The target was a winged helix-turn-helix domain-containing protein from Streptomyces.

Target sequence: MALLLGQTRAAVLHTIAEHPGCSTKELAALVGIAPPSASEHATTLRAAQLIRTVRHRNTALHSPTTLGIALLNTPPSTAQV

Starting antibody Fv, with the heavy chain (HC) and light chain (LC) each numbered sequentially: VH: QVQLVQSGAEVKKPGSSVKVSCKASGYTFTYYWIHWVRQAPGQGLEWIGYISPSNGRTEYNQKFKDKATITADESTNTAYMELSSLRSEDTAVYYCARYGYNSAYWGQGTLVTVSS VL: DIQMTQSPSTLSASVGDRVTITCSASSSVYRVHWYQQKPGKAPKLLIYTTSNLASGVPARFSGSGSGTEFTLTISSLQPDDFATYYCHQGSSGSYTFGQGTKVEVK

Backbone model:
Amino acid sequence: MALLLGQTRAAVLHTIAEHPGCSTKELAALVGIAPPSASEHATTLRAAQLIRTVRHRNTALHSPTTLGIALLNTPPSTAQV
Amino acid sequence: QVQLVQSGAEVKKPGSSVKVSCKASGYTFTYYWIHWVRQAPGQGLEWIGYISPSNGRTEYNQKFKDKATITADESTNTAYMELSSLRSEDTAVYYCARYGYNSAYWGQGTLVTVSS
Amino acid sequence: DIQMTQSPSTLSASVGDRVTITCSASSSVYRVHWYQQKPGKAPKLLIYTTSNLASGVPARFSGSGSGTEFTLTISSLQPDDFATYYCHQGSSGSYTFGQGTKVEVK
């Protein structure tokens, strides 16, 4: 996971999966990063179709996609047969 | 310093209700969900549900959706859980908790005893 | 709904023993967290995301696993380690604890 996304972006994806429908401010606090950084990671994850984002009023809410969950469940090595 | 301080123990009769409070301090209340977890005497932990204080959104364990109502008050940094139609099997310690990616903070627990 | 089953339910051990607790999930989970609880106290986070030590947790604690099988290991049991241990998962907003493993004095 971290090898493909980097440690911070992997933590962001994990956090969204455990907190489906979290806002960007909640995500930033949960991961321990600045809100602009959380927004940037979410944008990248959304572009990769690993999360989806819906807007409720003026708040972006993030949730994992089926692909995002599948990536989280992927073993860290492909050397296994 | 993150703290979750819960209201005191309650003794209730069957059929009544109880509202447990969880006052948060040491962090921005609206940035973290508050979870409620119960532990019946001699038993393990059971997740009840959570609330996002920023927008009031809740989710419940199906087992508790008709038993528990979770709310939050931003002006007092306090989350609440109300249990309705109390029965003897609702006797338990009820905890509030705030999870992070690499941390978790728990209230001290509130014993609710339901007896005739 | 993912069931988490811990084994054993109770474990008798002596100071210095290597202790291993397992947690089996009814379907794949991407990670588990481990909590320690002493009588009359709230749970304390030990391990987050399967294998990472929480702040202040001694290095004798370790976690591993993937898929449906996860373990918590105490390499050399200390007097402070007699407690009940819970595994915990939060897949897609559904949160489940194992039934607990009590580690007690032999």

Every statement about binding here rests on predicted structures, with nothing measured.

The first variant combined HC Arg57 to Gln with HC Tyr101 to Asp, and it underperformed the starting design in silico. Gln57 preserved the hydrogen bond to the backbone of target Pro20. Position 101, in CDR-H3, traded packing on target Ala11 and a backbone hydrogen bond with Leu30 for a hydrogen bond to Thr15 and packing on Thr15 and Leu30. Either edit could have been responsible, and the starting design remained the parent.

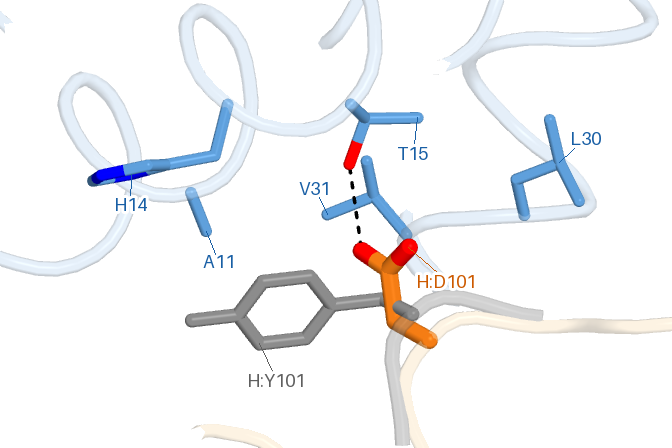
HC Tyr101 to Asp, with the old side chain in gray, the new one in orange, and target Ala11, His14, Thr15, Leu30 and Val31 in blue. Here and below, any dashes link polar atoms that lie close in one sampled model; the discussion ignores those that don't recur across predictions.

With LC Gly93 to Ser, the modelled interaction got weaker. This CDR-L3 glycine had grazed target Ala17, Glu18 and Pro20, whereas serine found no consistent partner. Such faint contacts did little to explain the loss.

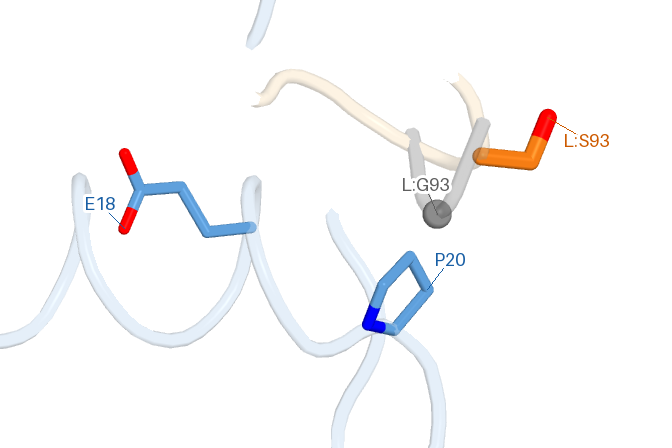
LC Gly93 to Ser, beside target Glu18 and Pro20.

Pairing HC Ser52 to Thr with HC Gly100 to Ser was predicted to be beneficial. Position 52, in CDR-H2, lost its hydrogen bond to target Glu26, but Ser100 in CDR-H3 settled against target Leu30, which glycine had hardly reached. The added packing may have outweighed the lost bond, although neither edit was tested alone. Both were carried into the new parent.

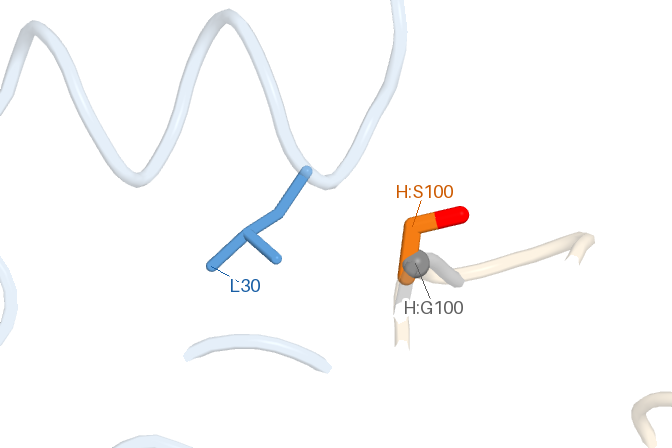
HC Gly100 to Ser, next to target Leu30.

HC Ser100 to Thr together with LC Gly90 to Asn sent computed binding sharply down. In the parent, Ser100 rested on target Leu30, and Gly90 in CDR-L3 brushed target Ala17 and Glu18. The variant could not be placed reliably on the target, so crowding by the larger side chains was only a guess.

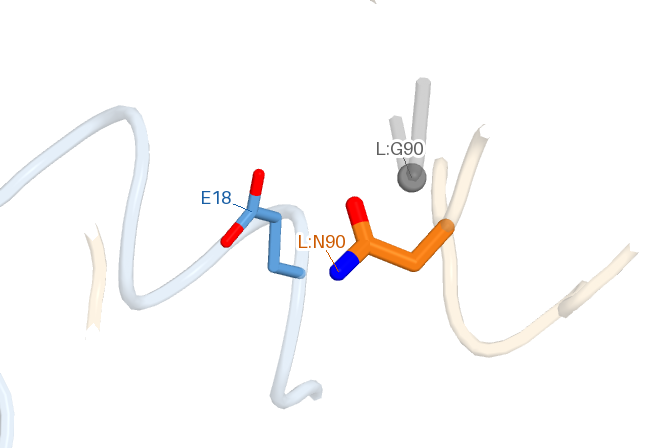
LC Gly90 to Asn, shown with target Glu18.

HC Thr30 to Ser was predicted to be neutral. Both residues made only glancing contact with target Glu26 from CDR-H1, so threonine's extra methyl group probably contributed little. The parent kept its threonine.

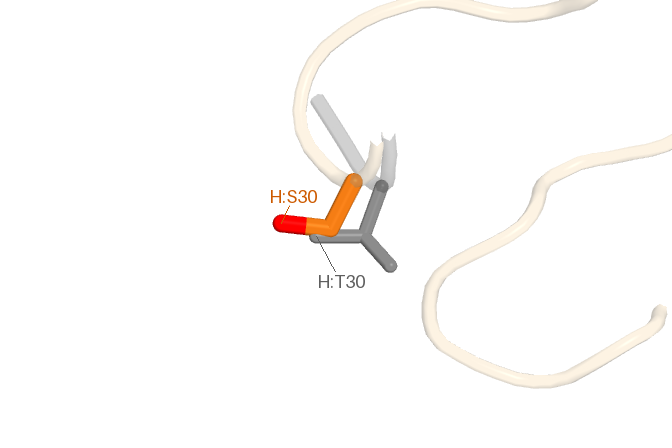
HC Thr30 to Ser, with no target residue near enough to draw.

LC Gly93 to Asp came out ahead in the prediction. In the current parent, Gly93 formed a backbone hydrogen bond with target Ala17, while aspartate merely skimmed target Pro20. The contacts did not account for the gain, or for why aspartate and serine fared differently. Asp93 joined the parent.

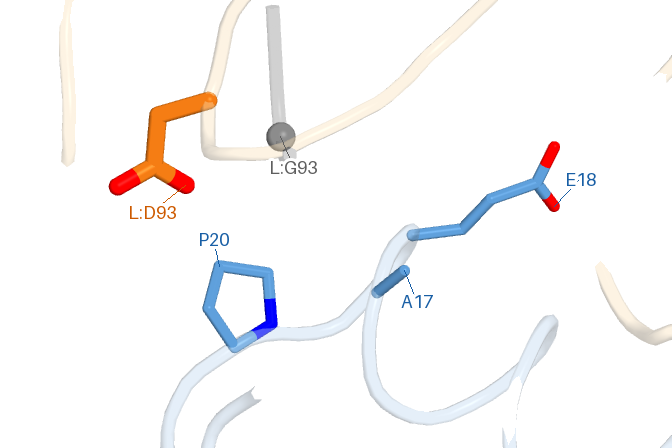
LC Gly93 to Asp, near target Ala17, Glu18 and Pro20.

Computed binding went down with HC Tyr101 to Phe. Phenylalanine retained both the packing against target Ala11 and the backbone hydrogen bond with Leu30. Since the two side chains differ only by a hydroxyl, that group apparently mattered, though no contact revealed why.

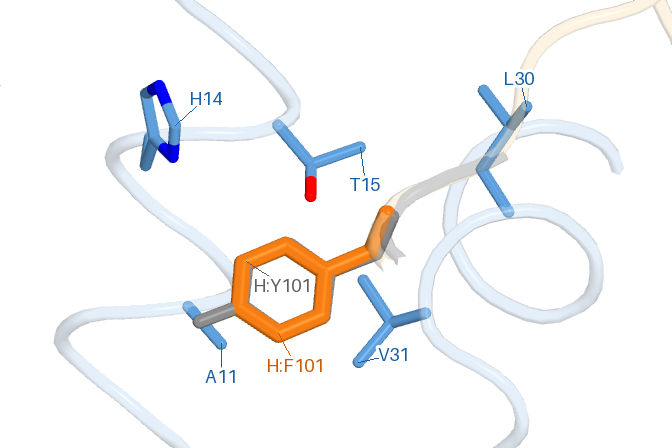
HC Tyr101 to Phe, among target Ala11, His14, Thr15, Leu30 and Val31.

The variant carrying HC Tyr31 to Asn finished about level with the parent in silico and was not kept. Asparagine lay against target Lys25 and Ala29 just as tyrosine had, suggesting that this CDR-H1 contact did not require an aromatic ring.

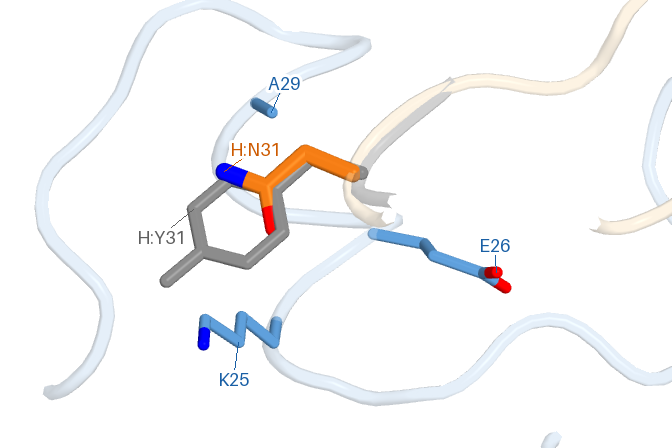
HC Tyr31 to Asn, facing target Lys25, Glu26 and Ala29.

LC His33 to Phe was predicted to be deleterious. The CDR-L1 histidine had hydrogen-bonded to target Glu18, something a phenyl ring cannot do, and only a marginal contact remained. Other contacts shifted too: HC Tyr101 reached target His14, while LC Ser28 lost its hydrogen bond to the backbone of target Asn73. Depriving the glutamate of a polar partner was a plausible cost.

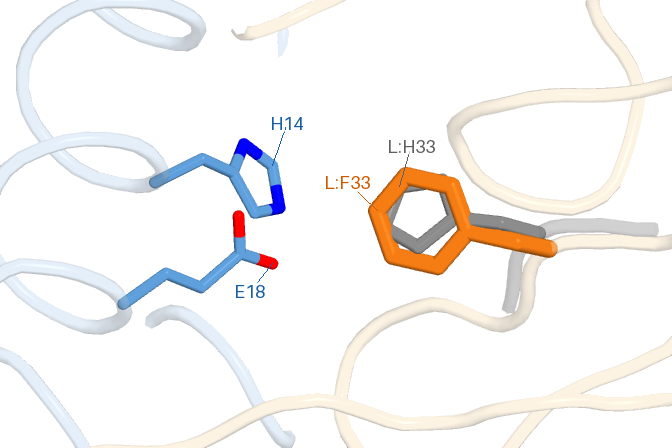
LC His33 to Phe, alongside target His14 and Glu18.

A variant with HC Tyr101 to Asn and LC Ser92 to Leu came out behind in the prediction. Asn101 kept the backbone bond with target Leu30, packed on that residue and hydrogen-bonded to Thr15, but let go of Ala11. Leu92 kept its backbone bond with target Ala17 and added hydrophobic contact with Pro64 and Ile69. Elsewhere, CDR-L1 lost its hydrogen bonds to target Asn73. The gains seemingly failed to cover the losses, but the two edits' effects could not be separated.

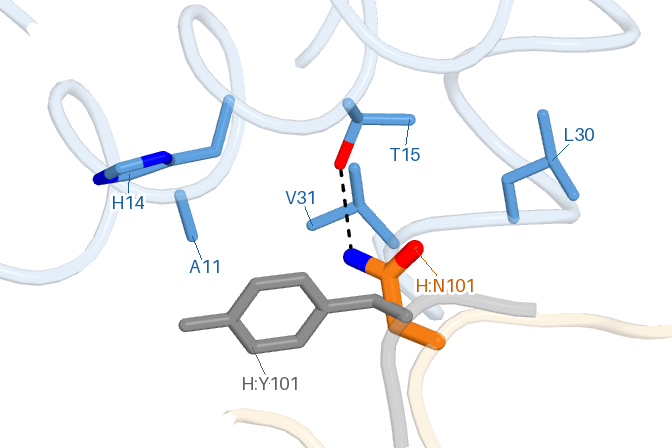
HC Tyr101 to Asn, with target Ala11, His14, Thr15, Leu30 and Val31.

On its own, LC Gly90 to Asn weakened the modelled interaction. Asparagine pressed against target Glu18 and hydrogen-bonded to it, where glycine had scarcely made contact. Meanwhile, the backbone bond between LC Ser92 and target Ala17 disappeared, so making room for a side chain may have shifted the loop.

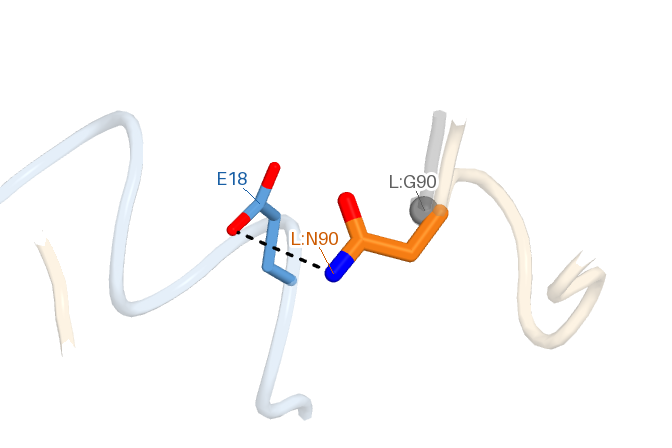
LC Gly90 to Asn, beside target Glu18.

LC Thr49 to Arg plus LC Ser92 to Asp underperformed in silico. Thr49, in CDR-L2, had only brushed target His14, whereas arginine packed on it and hydrogen-bonded to both His14 and Thr15. Asp92 maintained the backbone bond with target Ala17. Placing charges at the interface may have cost more than the new bonds returned, but the contacts alone did not explain the result.

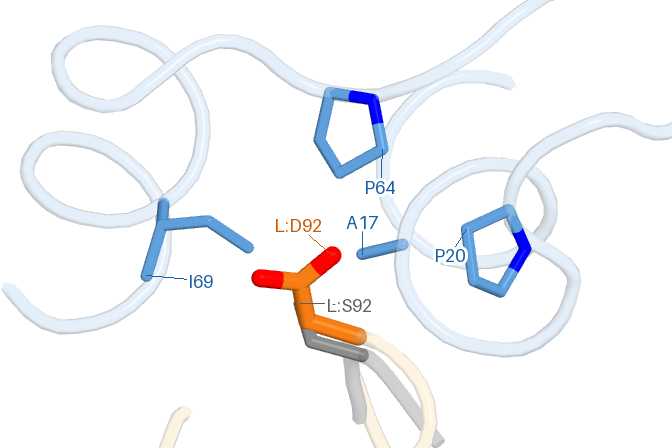
LC Ser92 to Asp, near target Ala17, Pro20, Pro64 and Ile69.

After HC Tyr101 to Trp, the modelled interaction got much weaker. Tryptophan still leaned on target Ala11, but the backbone bond with Leu30 was gone, as was the bond from LC Ser28 to target Asn73. The bulkier ring may have pushed the CDR-H3 backbone out of position.

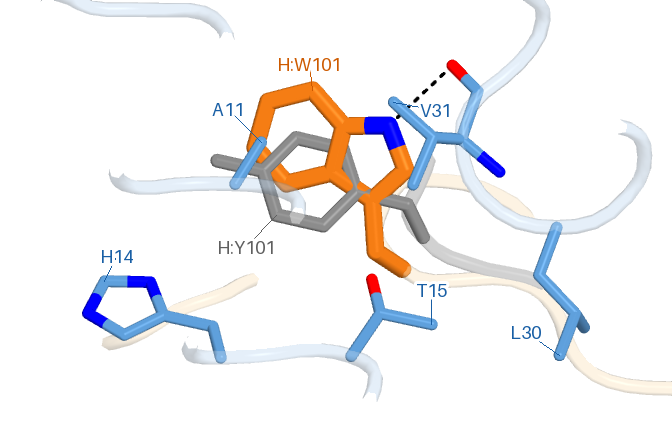
HC Tyr101 to Trp, amid target Ala11, His14, Thr15, Leu30 and Val31.

Combining HC Tyr99 to Met with LC His33 to Asn lowered computed binding. Methionine, like tyrosine, sat at the fringe of target His19 and Leu30. Asn33 made no lasting target contact, forfeiting the bond to Glu18, and CDR-L1 also lost its hydrogen bonds to target Asn73. This fitted the idea that histidine's reach mattered as well as its polarity, although Met99 may have contributed.

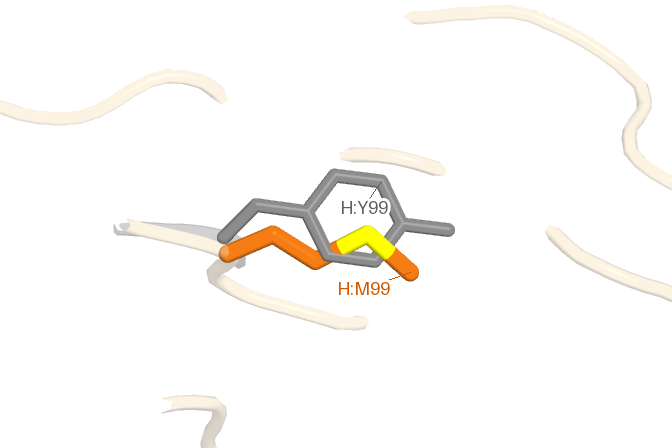
HC Tyr99 to Met, with no target residue close enough to appear.

HC Tyr32 to Phe with LC Gly90 to Thr fell behind the parent in the prediction. Phe32 still covered target Ala29 and Leu30 but lacked the hydroxyl that had bonded to the Ala29 backbone. Thr90 gained packing and a hydrogen bond with target Glu18, while LC Ser28 lost its bond to target Asn73. The missing hydroxyl, the added bulk at position 90, or both could have been the cause.

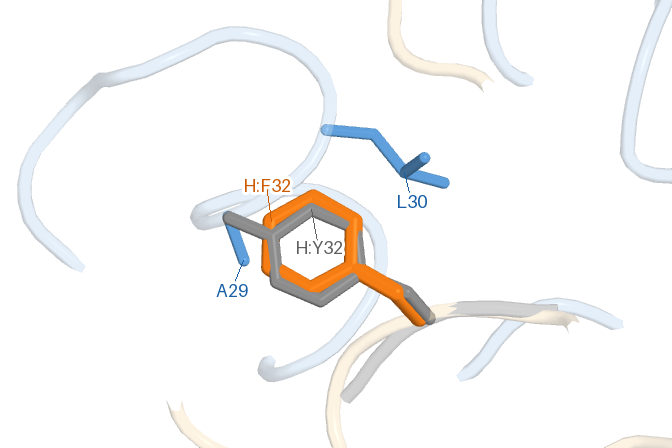
HC Tyr32 to Phe, against target Ala29 and Leu30.

LC Tyr30 to Gly outperformed the parent in silico and was kept. Tyrosine had packed against target Met1, His14 and Leu72, with its backbone bonded to Asn73, and glycine only grazed Leu72 and Asn73. However, neighbouring LC Arg31 gained a hydrogen bond to target His14 and a salt bridge with Glu18, and LC Thr49 closed in on His14. Removing the ring may have given CDR-L1 the room or flexibility to seat the arginine better.

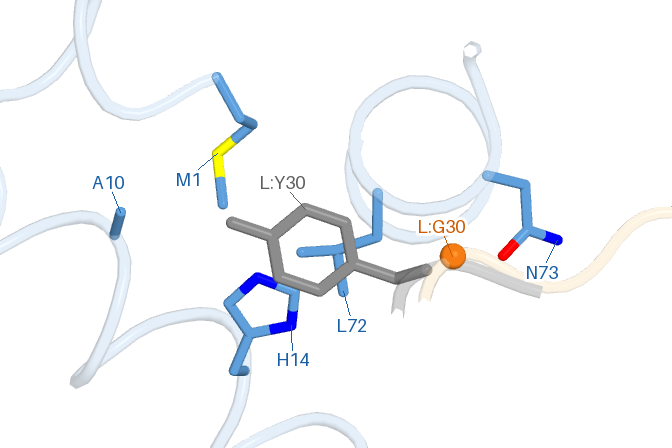
LC Tyr30 to Gly, with target Met1, Ala10, His14, Leu72 and Asn73.

The best design overall carried HC Ser52 to Thr, HC Gly100 to Ser, LC Gly93 to Asp and LC Tyr30 to Gly. It came out far ahead of the start in the prediction, with a confidently modelled interface.

Final sequence: VH: QVQLVQSGAEVKKPGSSVKVSCKASGYTFTYYWIHWVRQAPGQGLEWIGYITPSNGRTEYNQKFKDKATITADESTNTAYMELSSLRSEDTAVYYCARYSYNSAYWGQGTLVTVSS VL: DIQMTQSPSTLSASVGDRVTITCSASSSVGRVHWYQQKPGKAPKLLIYTTSNLASGVPARFSGSGSGTEFTLTISSLQPDDFATYYCHQGSSDSYTFGQGTKVEVK

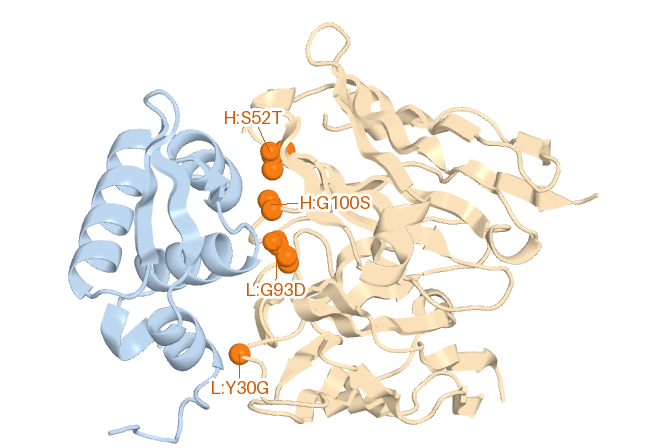
The whole final complex, with the target in pale blue, the binder in pale orange, and side chains that differ from the start as orange spheres.

On the heavy chain, the predictions favored a close fit around target Ala29 and Leu30. Tyrosine at HC 101, spanning target Ala11 and Leu30, beat both Phe and Trp, and variants containing Asp or Asn there also trailed. Serine at HC 100 and tyrosine at HC 32 appeared to suit the same patch, on the evidence of paired edits only. HC Trp33 and Ser54, never edited, held target Glu26 through hydrogen bonds, and HC Arg57 bonded to the backbone of target Pro20. HC 30 and 31 each tolerated a smaller polar residue.

On the light chain, the predictions favored polar partners for target Glu18: histidine at LC 33, supported by the unedited Arg31 and Tyr95. They also preferred glycine at LC 30 and 90 and aspartate at LC 93, with LC Ser92 bonded to the backbone of target Ala17 and LC Ser28 to target Asn73. They argued against enlarging HC 101, replacing LC His33 or filling the space at LC 90, even when doing so offered a new hydrogen bond.